The target is the HTH-type transcriptional repressor NsrR from Mycobacteroides franklinii.

Target sequence: MQLTRFTDLGLRIVMRLAVEGPNAQLHTGDLAAQLCVSYTHATKVVARLSEIGAIESARGRHGGVCITRDGLDRRVGSLARKLERGDEVIDCDGDPPCPLRQSCRLRDALHSAQEAFFTHLDQWTVAEIARPAMERK

Starting antibody Fv, numbered sequentially along its heavy (H:) and light (L:) chains: VH: QVQLKESGPGLVAPSQSLSITCTVSGFSLTDFEVHWVRQPPGKGLEWLGVIYRYGTTFYNSALMSRVSISKDNSKSQVFLKMKSLQTDDTAMYYCARLSSSSKNPASKEGYWGQGTSVTVSS VL: QAVVTQESALTTSPGETVTLTCRSSTGAVTTRNYANWVQEKPDHLFTGLIGGTSSRNPGVPARFSGSLIGDKAALTITGAQTEDEAIYFCALSNPTSTVFGGGTKLTVL

All structures and binding outcomes here are computational estimates, and none has been measured.

## Mutant 1: H:Glu33Gln and L:Asn94Glu

H:Glu33, in CDR-H1, forms a salt bridge with the target's Arg69 (target residues carry no prefix), while L:Asn94, in CDR-L3, rests against Pro22. Replacing them with glutamine and glutamate is predicted to impair binding severely. The mutant cannot be placed reliably on the target. Neutralizing a partner of Arg69 is a plausible cause, but the two edits cannot be separated here.

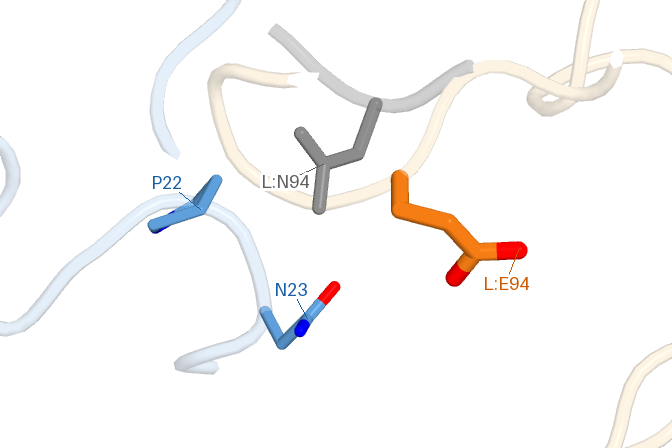
L:Asn94Glu near Pro22 and Asn23, overlaid on the parent's pose, with the old side chain gray, the new one orange and target residues blue. Dashes in these pictures mark polar contacts in a single prediction; the text goes by what most predictions agree on, which may be fewer bonds.

## Mutant 2: H:Tyr52Asn

The ring of H:Tyr52, in CDR-H2, lies against Asp73 on a target helix. With asparagine in its place, predicted affinity is much lower. No dependable binding geometry emerges, so we can only suppose that a short polar amide fits this spot poorly.

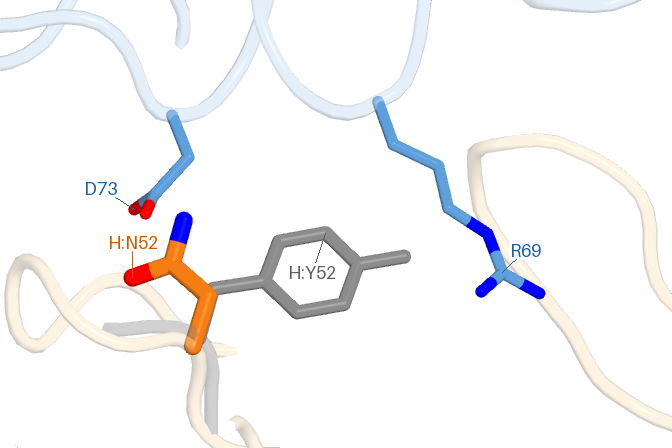
H:Tyr52Asn overlaid on the parent's pose, with Arg69 and Asp73.

## Mutant 3: H:Tyr52Gln and L:Asn94Glu

Glutamine now replaces the tyrosine beside Asp73, and glutamate the asparagine beside Pro22. Computed binding goes down. H:Gln52 touches Arg69 and Asp73 and hydrogen-bonds to the Arg69 backbone, while the L:Glu94 backbone, L:Ser97 and L:Thr98 also bond to Arg69. However, the salt bridge from L:Arg32 to Glu56 disappears, as do backbone bonds from H:Thr57 to Arg131 and H:Ser99 to Arg69. The new bonds apparently fail to repay these losses.

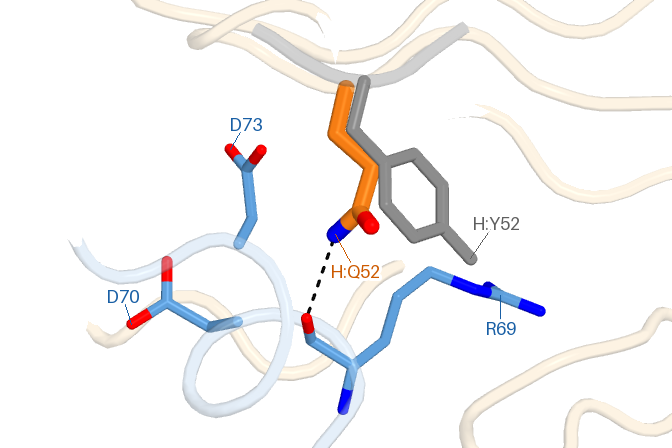
H:Tyr52Gln with Arg69, Asp70 and Asp73.

## Mutant 4: H:Ser100Glu

H:Ser100, in CDR-H3, only grazes Arg69. Changing it to glutamate leaves predicted binding essentially unchanged, and the edit is not kept. The glutamate remains just as peripheral, which suggests that an acid must be well positioned to profit from a nearby arginine.

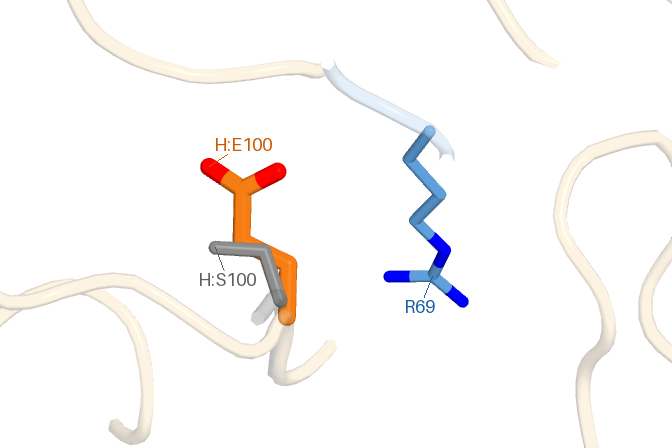
H:Ser100Glu beside Arg69.

## Mutant 5: H:Thr57Ile and L:Asn94Ser

H:Thr57, in CDR-H2, hydrogen-bonds through its backbone to Arg131, and L:Asn94 contacts Pro22. Substituting isoleucine and serine brings a large predicted loss. The modelled complex is too uncertain to show new contacts. Isoleucine retains the backbone groups, so the old bond offers no simple explanation, and either edit could be responsible.

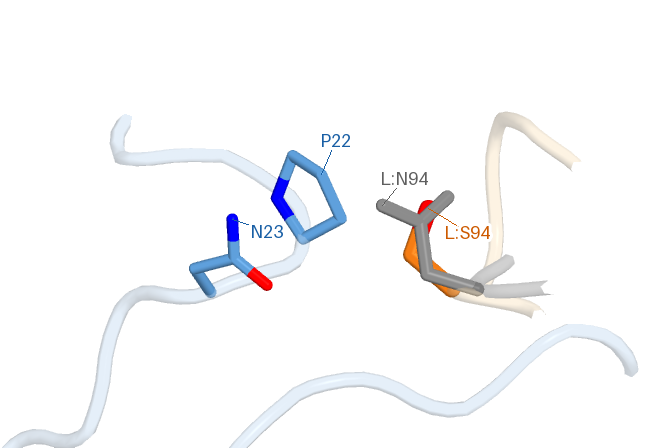
L:Asn94Ser with Pro22 and Asn23.

## Mutant 6: H:Phe58Thr

H:Phe58, in CDR-H2, sets its ring against Leu72 on the same helix as Asp73. Threonine here is predicted to diminish binding sharply. No credible arrangement of the complex is found. A small, partly polar side chain probably cannot replace the hydrophobic surface that phenylalanine offers the leucine.

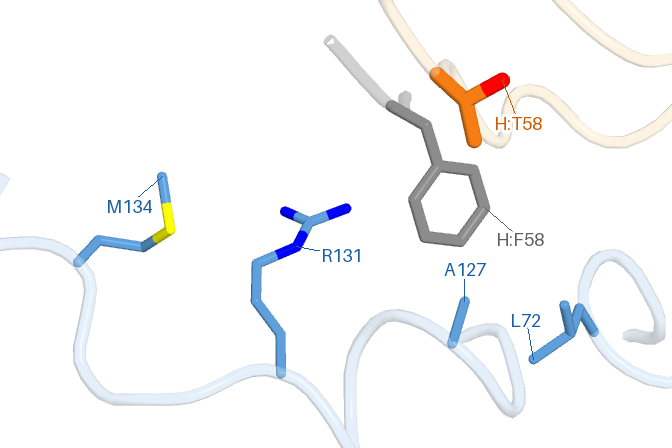
H:Phe58Thr with Leu72, Ala127, Arg131 and Met134.

## Mutant 7: L:Thr96Asp

L:Thr96, in CDR-L3, leans on Pro22 in a target loop. Aspartate at this position is predicted to improve binding, and the mutant becomes the parent sequence. L:Asp96 keeps the proline contact, and L:Ser93 gains a backbone bond to Arg69. Meanwhile, H:Glu33 and H:Ser99 lose their bonds to Arg69, and H:Phe58 leaves Leu72. The interface evidently shifts, but these contacts do not explain the gain.

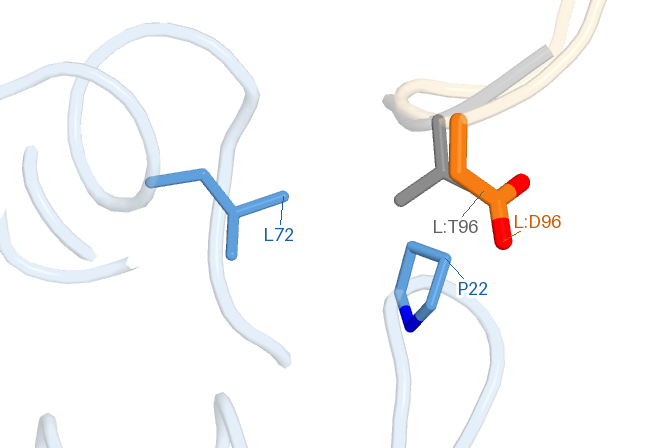
L:Thr96Asp with Pro22 and Leu72.

## Mutant 8: H:Tyr54Ser

H:Tyr54, in CDR-H2, lies across Asp73 and Arg75 and bonds to Asp73 through its backbone. When it is shortened to serine, computed binding drops steeply. The mutant has no well-defined position on the target. In this parent, the ring may be needed to steady the loop against Asp73 and Arg75.

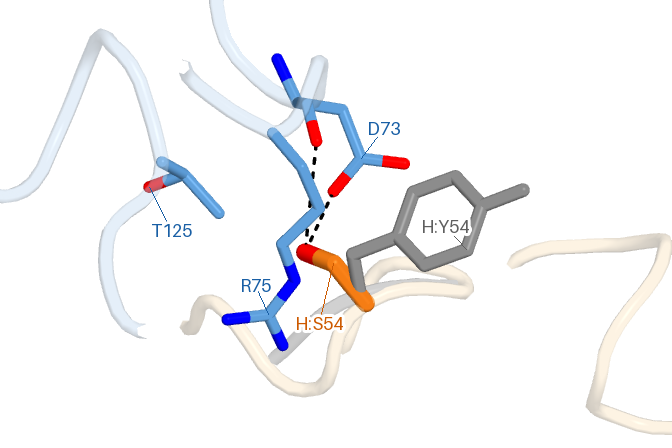
H:Tyr54Ser with Asp73, Arg75 and Thr125.

## Mutant 9: H:Ser101Asn and L:Asn94Thr

In the current parent, H:Ser101 of CDR-H3 sits against Arg69, and L:Asn94 brushes Asn23 and Arg69. With asparagine and threonine respectively, predicted affinity is far lower. H:Asn101 makes no lasting target contact, while L:Thr94 settles against Asn23. The H:Glu33 salt bridge and the H:Phe58 contact with Leu72 return, but L:Ser93 loses its backbone bond to Arg69 and H:Thr56 leaves Ala127. Disengaging position 101 may contribute, although neither edit is tested alone.

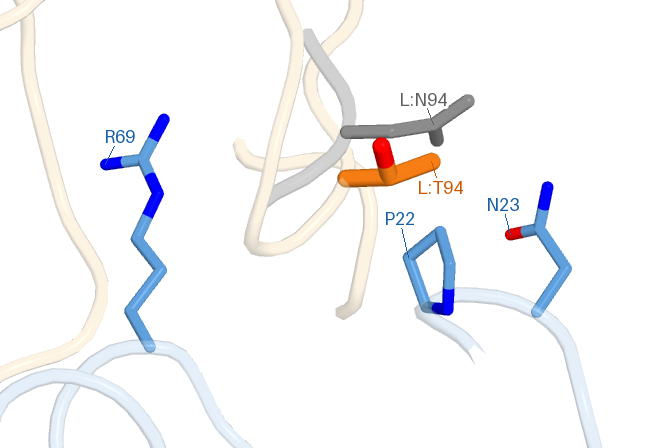
L:Asn94Thr with Pro22, Asn23 and Arg69.

## Mutant 10: H:Tyr52Gly

H:Tyr52 now contacts both Arg69 and Asp73. Removing its side chain altogether gives a predicted gain, and this mutant becomes the parent sequence. H:Gly52 scarcely reaches Asp73, but H:Val50 meets Arg69 and the H:Glu33 salt bridge re-forms. These changes seem to outweigh an unfavorable approach of H:Arg53 to Arg74 and lost contacts from H:Thr56, H:Ser101 and L:Tyr34.

Glycine may leave room for Arg69 or allow a loop shape that the other residues resist. Smaller is not automatically better, since asparagine and glutamine mutants both lower predicted affinity, albeit in an earlier parent.

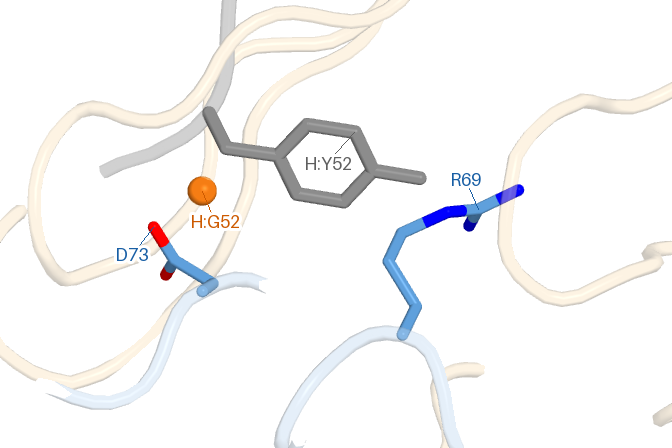
H:Tyr52Gly with Arg69 and Asp73.

## Mutant 11: H:Phe58Ile and H:Lys103Tyr

H:Phe58 now touches both Arg69 and Leu72, and H:Lys103, in CDR-H3, touches Gly53. Exchanging them for isoleucine and tyrosine is predicted to impair binding greatly. H:Ile58 loses Leu72 and only skims Arg69, while H:Tyr103 lies against Asp70. H:Ser100 gains a hydrogen bond to Arg69, but the H:Glu33 salt bridge breaks and H:Ser101 leaves Thr68. Hydrophobicity without the ring's reach may be insufficient at position 58, though the second edit could share the blame.

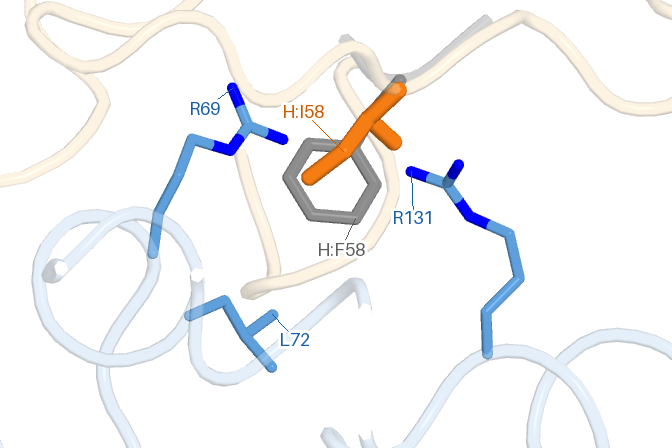
H:Phe58Ile with Arg69, Leu72 and Arg131.

## Mutant 12: H:Glu33Gln

H:Glu33, again paired with Arg69, is changed to glutamine, this time alone. Computed binding goes down. H:Gln33 still hydrogen-bonds to Arg69, and L:Pro95 gains contact with Thr68. Because the two side chains have nearly the same shape, the loss most likely reflects the missing negative charge.

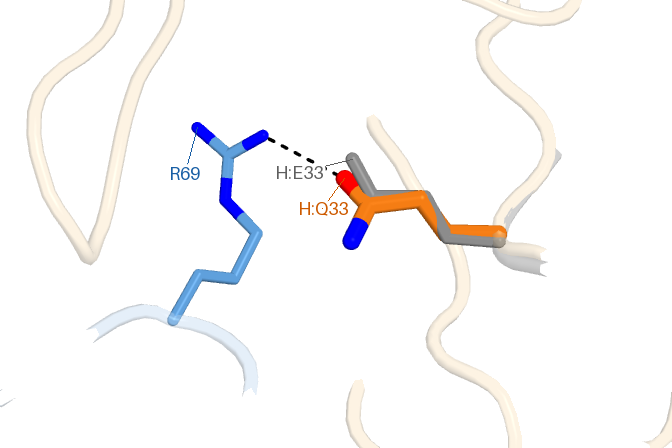
H:Glu33Gln beside Arg69.

## Mutant 13: H:Thr56Tyr and H:Phe58Thr

H:Thr56, in CDR-H2, hydrogen-bonds to Asp73 and Thr125, while H:Phe58 covers Arg69 and Leu72. Tyrosine at 56 with threonine at 58 yields a predicted loss. H:Tyr56 spreads over Arg69, Leu72, Asp73 and Ala127 and keeps the backbone bond to Asp73, but the threonine's side-chain bonds are gone. H:Thr58 hardly meets Arg69. The new ring may partly stand in for the old one, since the loss is milder than in mutant 6, although the parents differ.

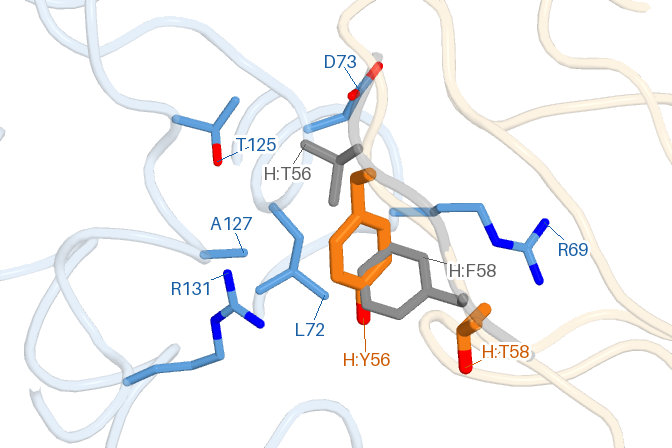
H:Thr56Tyr and H:Phe58Thr with Arg69, Leu72, Asp73 and Ala127.

## Mutant 14: H:Tyr54Ser and H:Ser101Asp

H:Tyr54 lies along Asp73, Arg74 and Arg75, with backbone bonds to Asp73 and Arg75. H:Ser101 touches Thr68 and bonds to the Asp70 backbone. Changing them to serine and aspartate is predicted to boost binding, and both edits are kept.

H:Ser54 gives up Arg74 and the bond to Arg75, but still contacts Asp73 and Arg75 and adds a hydrogen bond to the Asp73 backbone. H:Asp101 bonds to the backbones of both Arg69 and Asp70, at the start of their helix, where exposed amide groups suit a carboxylate. L:Ser93 gains a bond to Arg69 as L:Pro95 loses one. The contrast with mutant 8 suggests that serine at 54 depends on H:Gly52, H:Asp101 or both, and neither new edit can take sole credit.

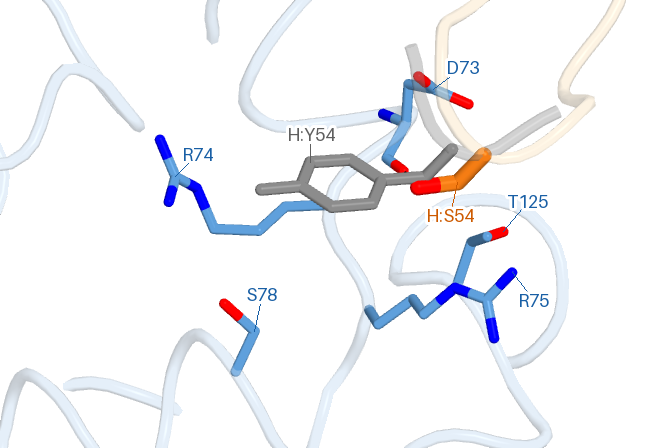
H:Tyr54Ser with Asp73, Arg74, Arg75 and Thr125.

## What the predictions favor

Mutant 14 is the best design overall. It carries H:Tyr52Gly, H:Tyr54Ser, H:Ser101Asp and L:Thr96Asp, has a confidently modelled interface, and is predicted to bind far better than the starting Fv.

Final sequence: VH: QVQLKESGPGLVAPSQSLSITCTVSGFSLTDFEVHWVRQPPGKGLEWLGVIGRSGTTFYNSALMSRVSISKDNSKSQVFLKMKSLQTDDTAMYYCARLSSDSKNPASKEGYWGQGTSVTVSS VL: QAVVTQESALTTSPGETVTLTCRSSTGAVTTRNYANWVQEKPDHLFTGLIGGTSSRNPGVPARFSGSLIGDKAALTITGAQTEDEAIYFCALSNPDSTVFGGGTKLTVL

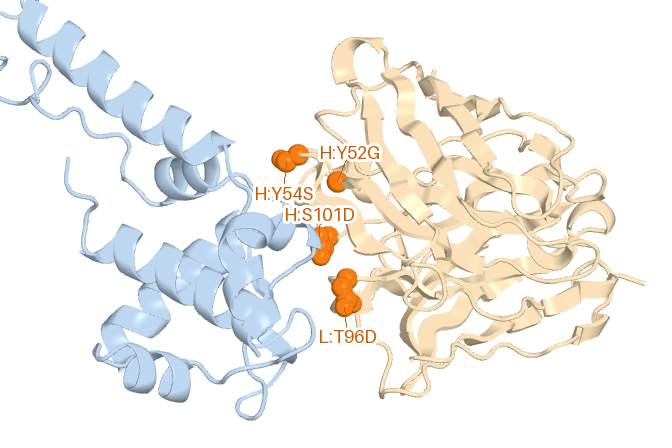
The final complex, with the target pale blue, the binder pale orange and the side chains that differ from the start as orange spheres.

The predictions favor a binder built around the helix running from Arg69 to Asp73. Arg69 is best met by a negative charge at H:33, supported by hydrogen bonds from CDR-L3, and Leu72 by an aromatic ring at H:58. Asp73 is held by the CDR-H2 backbone and the hydroxyls of H:Ser54 and H:Thr56, while H:Arg53 pairs with Asp70. Glycine is favored at H:52, and in that setting serine at H:54 together with aspartate at H:101. At the edges, aspartate at L:96 meets Pro22 and Asn23, and L:Arg32 pairs with Glu56.

The changes to avoid are neutralizing H:Glu33, shrinking H:Phe58, placing an amide at H:52 and removing the H:Tyr54 ring without the accompanying edits. Every mutant that alters L:Asn94 also has lower predicted affinity, though always with a second edit present, and an extra acid at H:100 offers no computed benefit.